# A helical minibinder against lumazine synthase

We began with a 92-residue minibinder whose first two helices lay against helices and loops of a bacterial enzyme, 6,7-dimethyl-8-ribityllumazine synthase. Every structure and binding outcome here came from prediction, with nothing measured.

The target: MLKASKIKTTTATGGRFAIVASTYNAKYVDAMLRAAQAELKKAKAESVEIIRVPGAYEIPVVATKLARTQLPSLSAIICLGVILRGATTHAEHIGSAVSNALMQIQLQHEIPVIHEVLLLENEQQAKERCLGKEFNRGTEAAQTALEMARVIQKLNLSGSL

The starting design: DVFNPAEREQLKVEILAYKDMKVLAYNLQQSEDASPTERAILQLIIDYLQQLALTNESVLRNPKVTKEEVAERREKALAKFIRKLIEVLAAQ

On binder helix 1, Lys12, Ile15 and Leu16 gathered around target Leu71, Lys19 hydrogen-bonded to the same loop, and Val23, Tyr26 and Asn27 met target Gln108. From helix 2, Glu57 and Arg61 reached target Ser73 and Pro72, while Asp47 sat near the similarly charged target Glu110.

## p.Ile46Arg

Ile46, on binder helix 2, only grazed target Glu110. With arginine there, predicted binding was much stronger, and the variant became the current lead.

Arg46 formed a salt bridge with Glu110 and hydrogen-bonded to the backbone of target Leu107 and Gln108. Among other shifts, binder Lys22 also paired with Glu110, while Asn27 lost its bond to Gln108. A long, positive hydrogen-bond donor probably suited this acidic spot at a helix end.

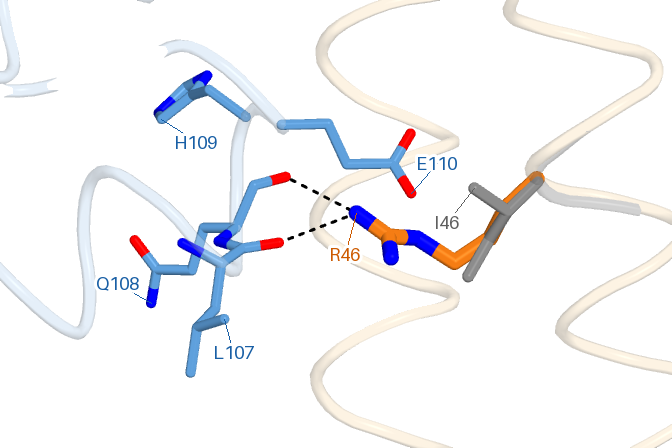
p.Ile46Arg beside target Leu107 to Glu110, with the old binder laid onto the new pose, the old side chain gray, the new one orange and the target blue. These views use one predicted model apiece and draw its polar contacts as dashes; only those that persist from model to model count as bonds in the text.

## p.Tyr26Trp + p.Gln51Tyr

On helix 1, Tyr26 hydrogen-bonded to target Gln104 and rested against Leu107 and Gln108. On helix 2, Gln51 bonded to the backbone of target Asn156 and Ser160. Enlarging both gave a far poorer predicted binder, which was set aside.

Trp26 kept the packing without the Gln104 bond, Tyr51 lost the Asn156 bond, and binder Arg46 lost its salt bridge. The extra bulk may have disturbed these polar contacts, though neither edit was tested alone.

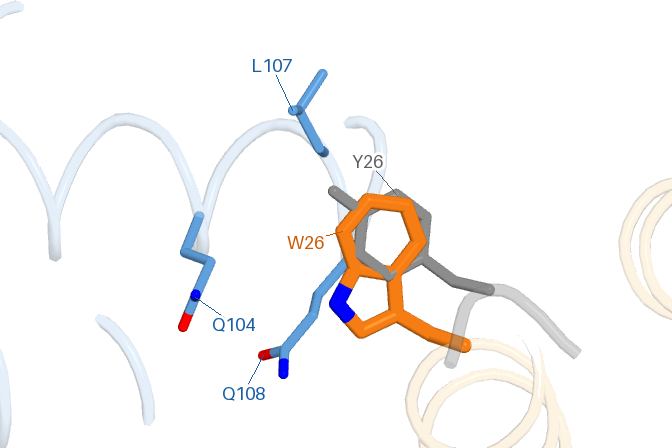
p.Tyr26Trp beside target Gln104, Leu107 and Gln108.

## p.Lys22His + p.Gln51Lys

Lys22 on helix 1 paired with target Glu110, and Gln51 lay along target Gly159 and Ser160. This variant underperformed the current lead in silico.

His22 traded the salt bridge for a bond to the backbone of target Gln108, while Lys51 only skimmed the surface, without glutamine's hydrogen bonds. Either loss could have outweighed the gains.

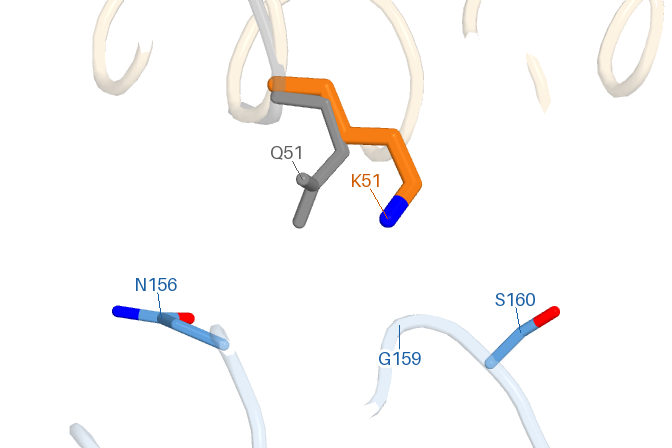
p.Gln51Lys near target Asn156, Gly159 and Ser160.

## p.Ile15Asn

Ile15 on helix 1 nestled against target Leu71. When it became asparagine, the modelled interaction got much weaker.

The binder could no longer be placed reliably, leaving no new contacts to read. A polar amide was presumably a poor partner for leucine in this small hydrophobic cluster.

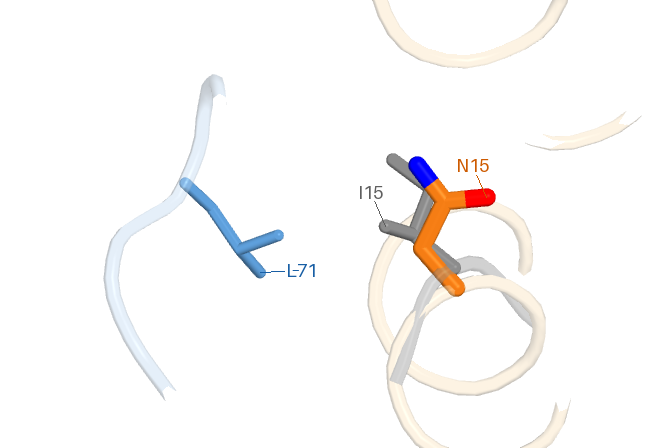
p.Ile15Asn beside target Leu71, with the variant laid onto the earlier pose.

## p.Leu16Asp + p.Lys19Arg + p.Gln51Ala + p.Glu69Ala

Binder Leu16 touched target Thr69 and Leu71, and Lys19 bonded to target Ser73 and the backbone of Ala67 and Gln70. Gln51 held the target's C-terminal stretch, while Glu69 on helix 3 had no lasting partner. The variant was predicted to bind more weakly.

Asp16 hardly reached Leu71, Arg19 exchanged the Ala67 backbone for that of target Arg68, and neither alanine made a stable contact. Lost packing and hydrogen bonds were plausible causes, but the edits could not be separated.

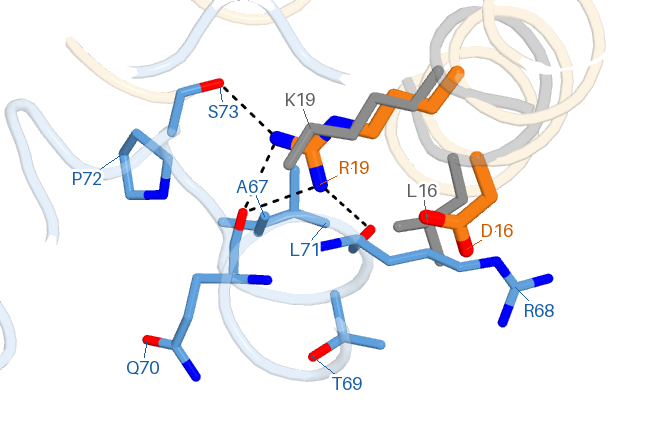
p.Lys19Arg and p.Leu16Asp along target Ala67 to Ser73.

## p.Leu54Arg + p.Glu57Arg

Along helix 2, Leu54 leaned on target Asn156, and Glu57 lay against target Pro72 while hydrogen-bonding to Ser73. With arginine at both positions, predicted binding was far weaker.

No dependable arrangement of the complex emerged. The long positive side chains may not have fitted, and the charge reversal at 57 may have broken the hold on Ser73.

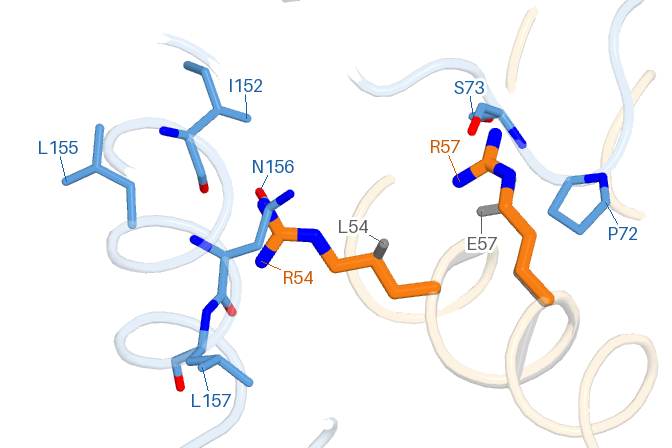
p.Leu54Arg and p.Glu57Arg near target Pro72, Ser73 and Asn156, overlaid on the earlier pose.

## p.Lys19Thr + p.Val23Thr + p.Asn27Gln + p.Lys80Ile

On helix 1, Lys19 bonded into the loop around target Gln70, Val23 touched target Gln108, and Asn27 brushed it. Lys80 on helix 3 reached the backbone of target Gly159 and lay against Leu161. The combination underperformed badly in silico.

Its placement was too uncertain to assign contacts. Threonine was probably too short to replace Lys19, although the other edits may have contributed.

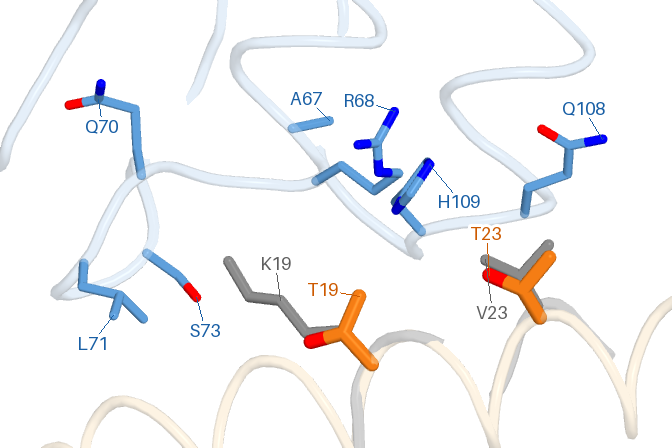
p.Lys19Thr and p.Val23Thr near target Ala67, Gln70, Ser73 and Gln108, overlaid on the earlier pose.

## p.Asn27His

Binder Asn27 made only glancing contact with target Gln108. Histidine left predicted binding essentially unchanged, and the edit was not carried forward.

The ring did settle against Gln108, but that added contact apparently counted for little.

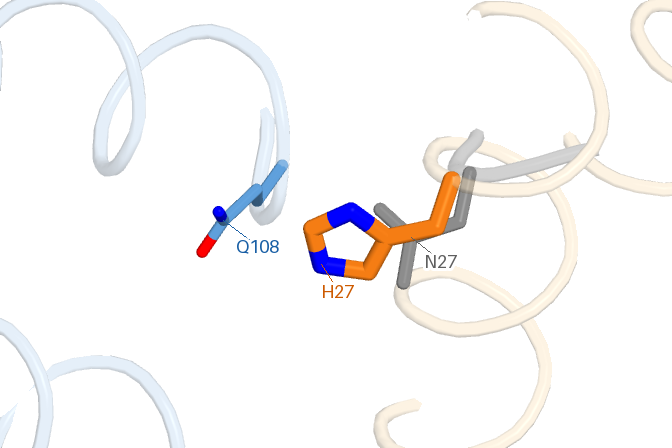
p.Asn27His beside target Gln108.

## p.Asp20Val

Asp20 on helix 1 had formed a salt bridge with target Arg68 at the start, though in the current lead they scarcely met. Valine made the design a much poorer predicted binder.

Val20 found no consistent partner. The contacts alone did not explain so large a drop, but lost attraction to the positive Arg68 was one possibility.

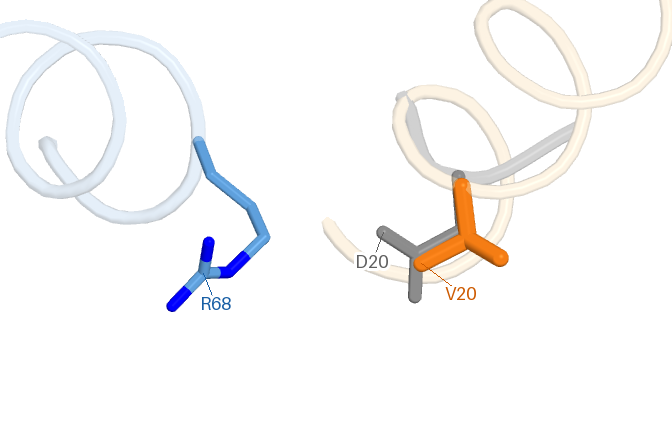
p.Asp20Val near target Arg68.

## p.Arg61Ile + p.Lys80Val

Arg61 on helix 2 had mixed surroundings on the target: it touched Pro72, bonded to the Ser73 backbone and paired with Glu46, but sat near the positive Arg16. Binder Lys80 contacted target Gly159 and Leu161. The modelled interaction got stronger, and both edits entered the current lead.

Ile61 kept just the Pro72 contact, Val80 made little contact, and binder Gln43 gained a bond to target Glu110. Relieving repulsion while still covering the proline may have helped, but neither edit could be credited alone.

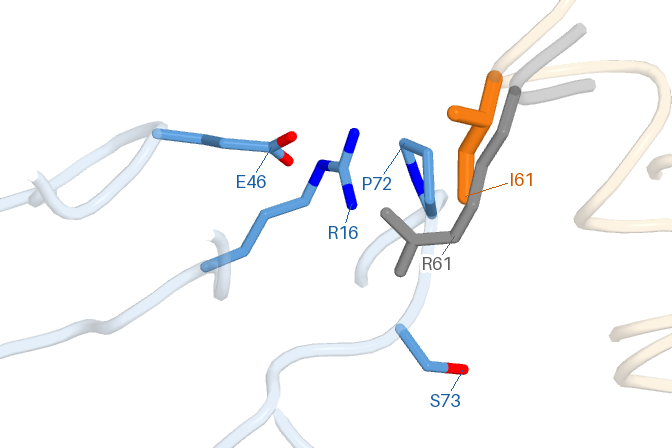
p.Arg61Ile among target Arg16, Glu46, Pro72 and Ser73.

## p.Lys22Arg

Binder Lys22 formed a salt bridge with target Glu110. With arginine in its place, the design was predicted to bind more weakly.

Arg22 kept the bridge and added a bond to the backbone of target His109, but binder Val23 and Arg46 lost packing against Gln108 and Glu110, respectively. The larger head group may have crowded its neighbours.

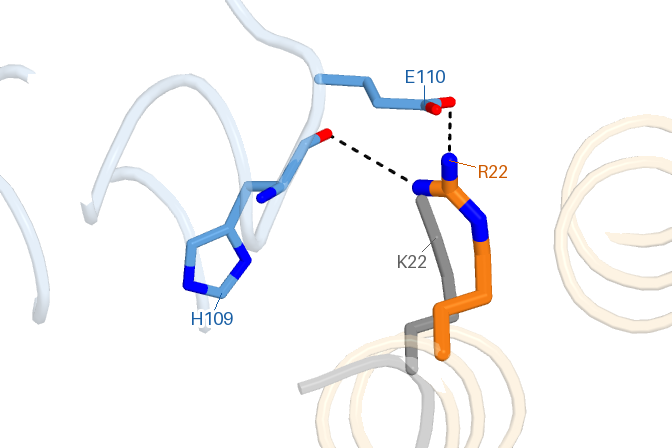
p.Lys22Arg beside target His109 and Glu110.

## p.Gln50Asn + p.Ala53Lys + p.Leu78Lys + p.Ile82Glu

Gln50 on helix 2 just reached target Asn156. Nearby Ala53, like Leu78 and Ile82 on helix 3, had no persistent target contact. This variant outperformed the current lead in silico and replaced it, bringing all four edits forward.

Asn50 hydrogen-bonded to Asn156, Lys53 grazed target Ser73, and the helix 3 positions stayed off the interface. Binder Lys19 and Val23 gained packing against target Arg68 and His109, respectively, while Gln43 lost its bond. The shorter amide at 50 perhaps fitted better, though its effect was not isolated.

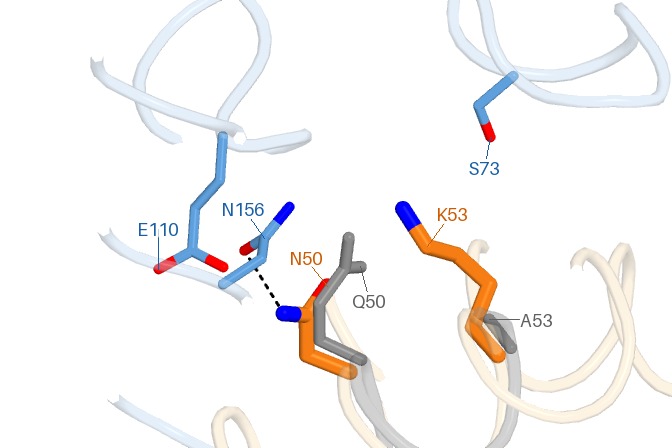
p.Gln50Asn and p.Ala53Lys with target Ser73, Glu110 and Asn156.

## p.Glu57Ile

Binder Glu57 rested on target Pro72 and bonded to both the side chain and backbone of Ser73. Predicted binding was much weaker with isoleucine.

Ile57 made only faint contact with either residue, and new bonds from helix 1 did not compensate. The likely cost was the Ser73 hydrogen bonding, which a hydrocarbon side chain could not supply.

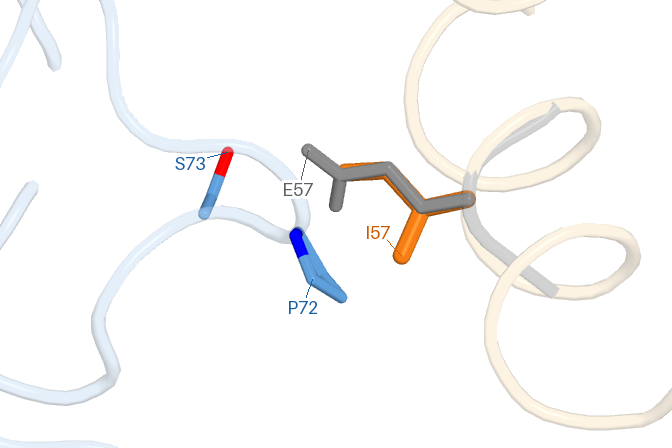
p.Glu57Ile beside target Pro72 and Ser73.

## p.Glu57Asp

Here the same glutamate, bonded to target Ser73, was shortened by one carbon with its charge intact. The result was a far poorer predicted binder.

The model gave no trustworthy placement. Together with the isoleucine result, this suggested that the position needed both a hydrogen-bond acceptor and enough length to deliver it.

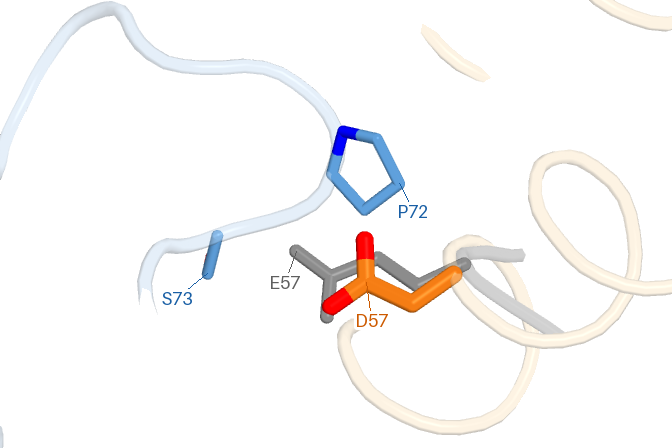
p.Glu57Asp beside target Pro72 and Ser73, overlaid on the earlier pose.

## p.Lys12Met + p.Lys19His + p.Tyr26Glu + p.Ile61Ala

Binder Lys12 and Ile61 covered target Leu71 and Pro72, respectively. Lys19 bonded into that loop, and Tyr26 lay along target Gln104, Leu107 and Gln108. With all four replaced, the modelled interaction got far weaker.

No clear binding mode remained. Thinner packing at 26 and 61, or the loss of lysine's reach at 19, could each have contributed.

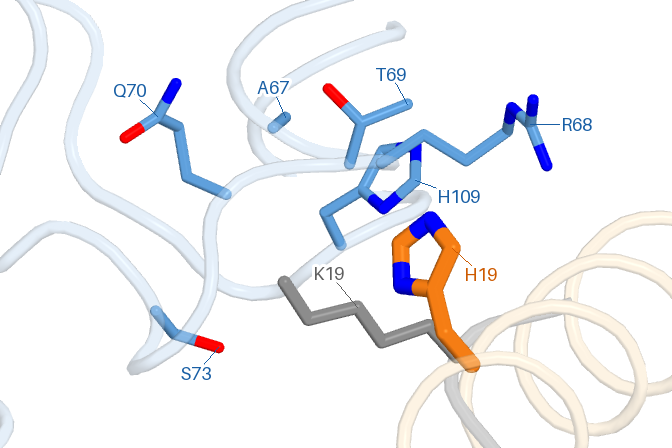
p.Lys19His near target Ala67 to Gln70, Ser73 and His109, overlaid on the earlier pose.

## p.Leu16Tyr + p.Lys19Tyr + p.Arg46Ile + p.Val80Leu

Binder Leu16 touched target Thr69 and Leu71, and Lys19 bonded to target Ala67, Gln70 and Ser73. Arg46 held target Glu110 and the nearby backbone, while Val80 skimmed target Leu161. This variant was predicted to bind much more weakly.

Its position on the target was unresolved. Undoing the arginine at 46 probably hurt, given its earlier effect alone, and the tyrosines may have crowded the loop.

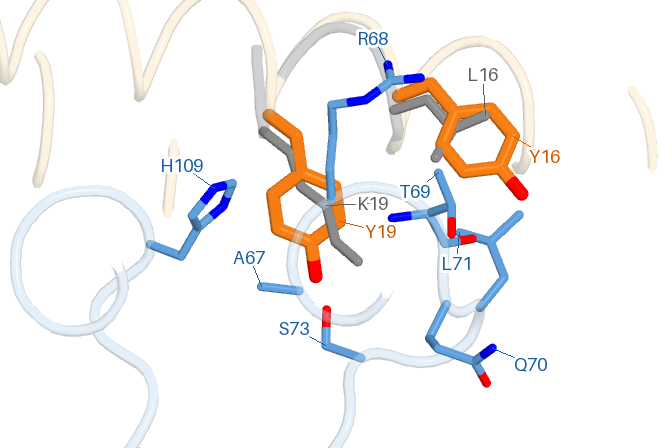
p.Lys19Tyr and p.Leu16Tyr near target Ala67 to Leu71 and Ser73, overlaid on the earlier pose.

## The final design and what the predictions favored

The best design carried p.Ile46Arg + p.Gln50Asn + p.Ala53Lys + p.Arg61Ile + p.Leu78Lys + p.Lys80Val + p.Ile82Glu. Its interface was modelled with confidence, and its predicted binding was far stronger than at the start.

Its sequence: DVFNPAEREQLKVEILAYKDMKVLAYNLQQSEDASPTERAILQLIRDYLNQLKLTNESVLINPKVTKEEVAERREKAKAVFERKLIEVLAAQ

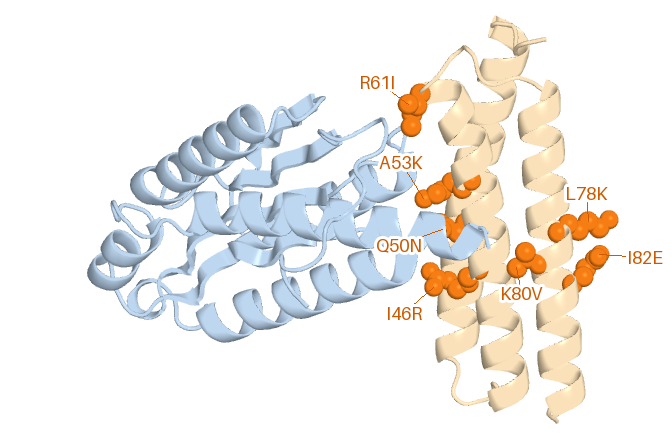
The final complex, with the target pale blue, the binder pale orange and side chains that differ from the start as orange spheres.

So what did this target want? At its Leu71 and Pro72 loop, the predictions favored nonpolar cover from binder Ile15, Leu16 and Ile61, with long hydrogen-bonding side chains at Lys19 and Glu57 and an acid at 20 facing target Arg68. Every variant that replaced Lys19 fared worse, though always alongside other edits.

Around target Glu110, they favored positive charge, specifically arginine at binder position 46 and lysine at 22. Binder Val23 and Tyr26 covered the adjoining target helix, while Asn50, Gln51 and Leu54 met the target's C-terminal stretch, although those positions were only ever edited in combination.

The predictions argued against making Ile15 polar, making Asp20 or Glu57 hydrophobic, and assuming that equal charges were interchangeable. At binder positions 22 and 57, they favored a side chain with the length and shape to fit, as well as the charge.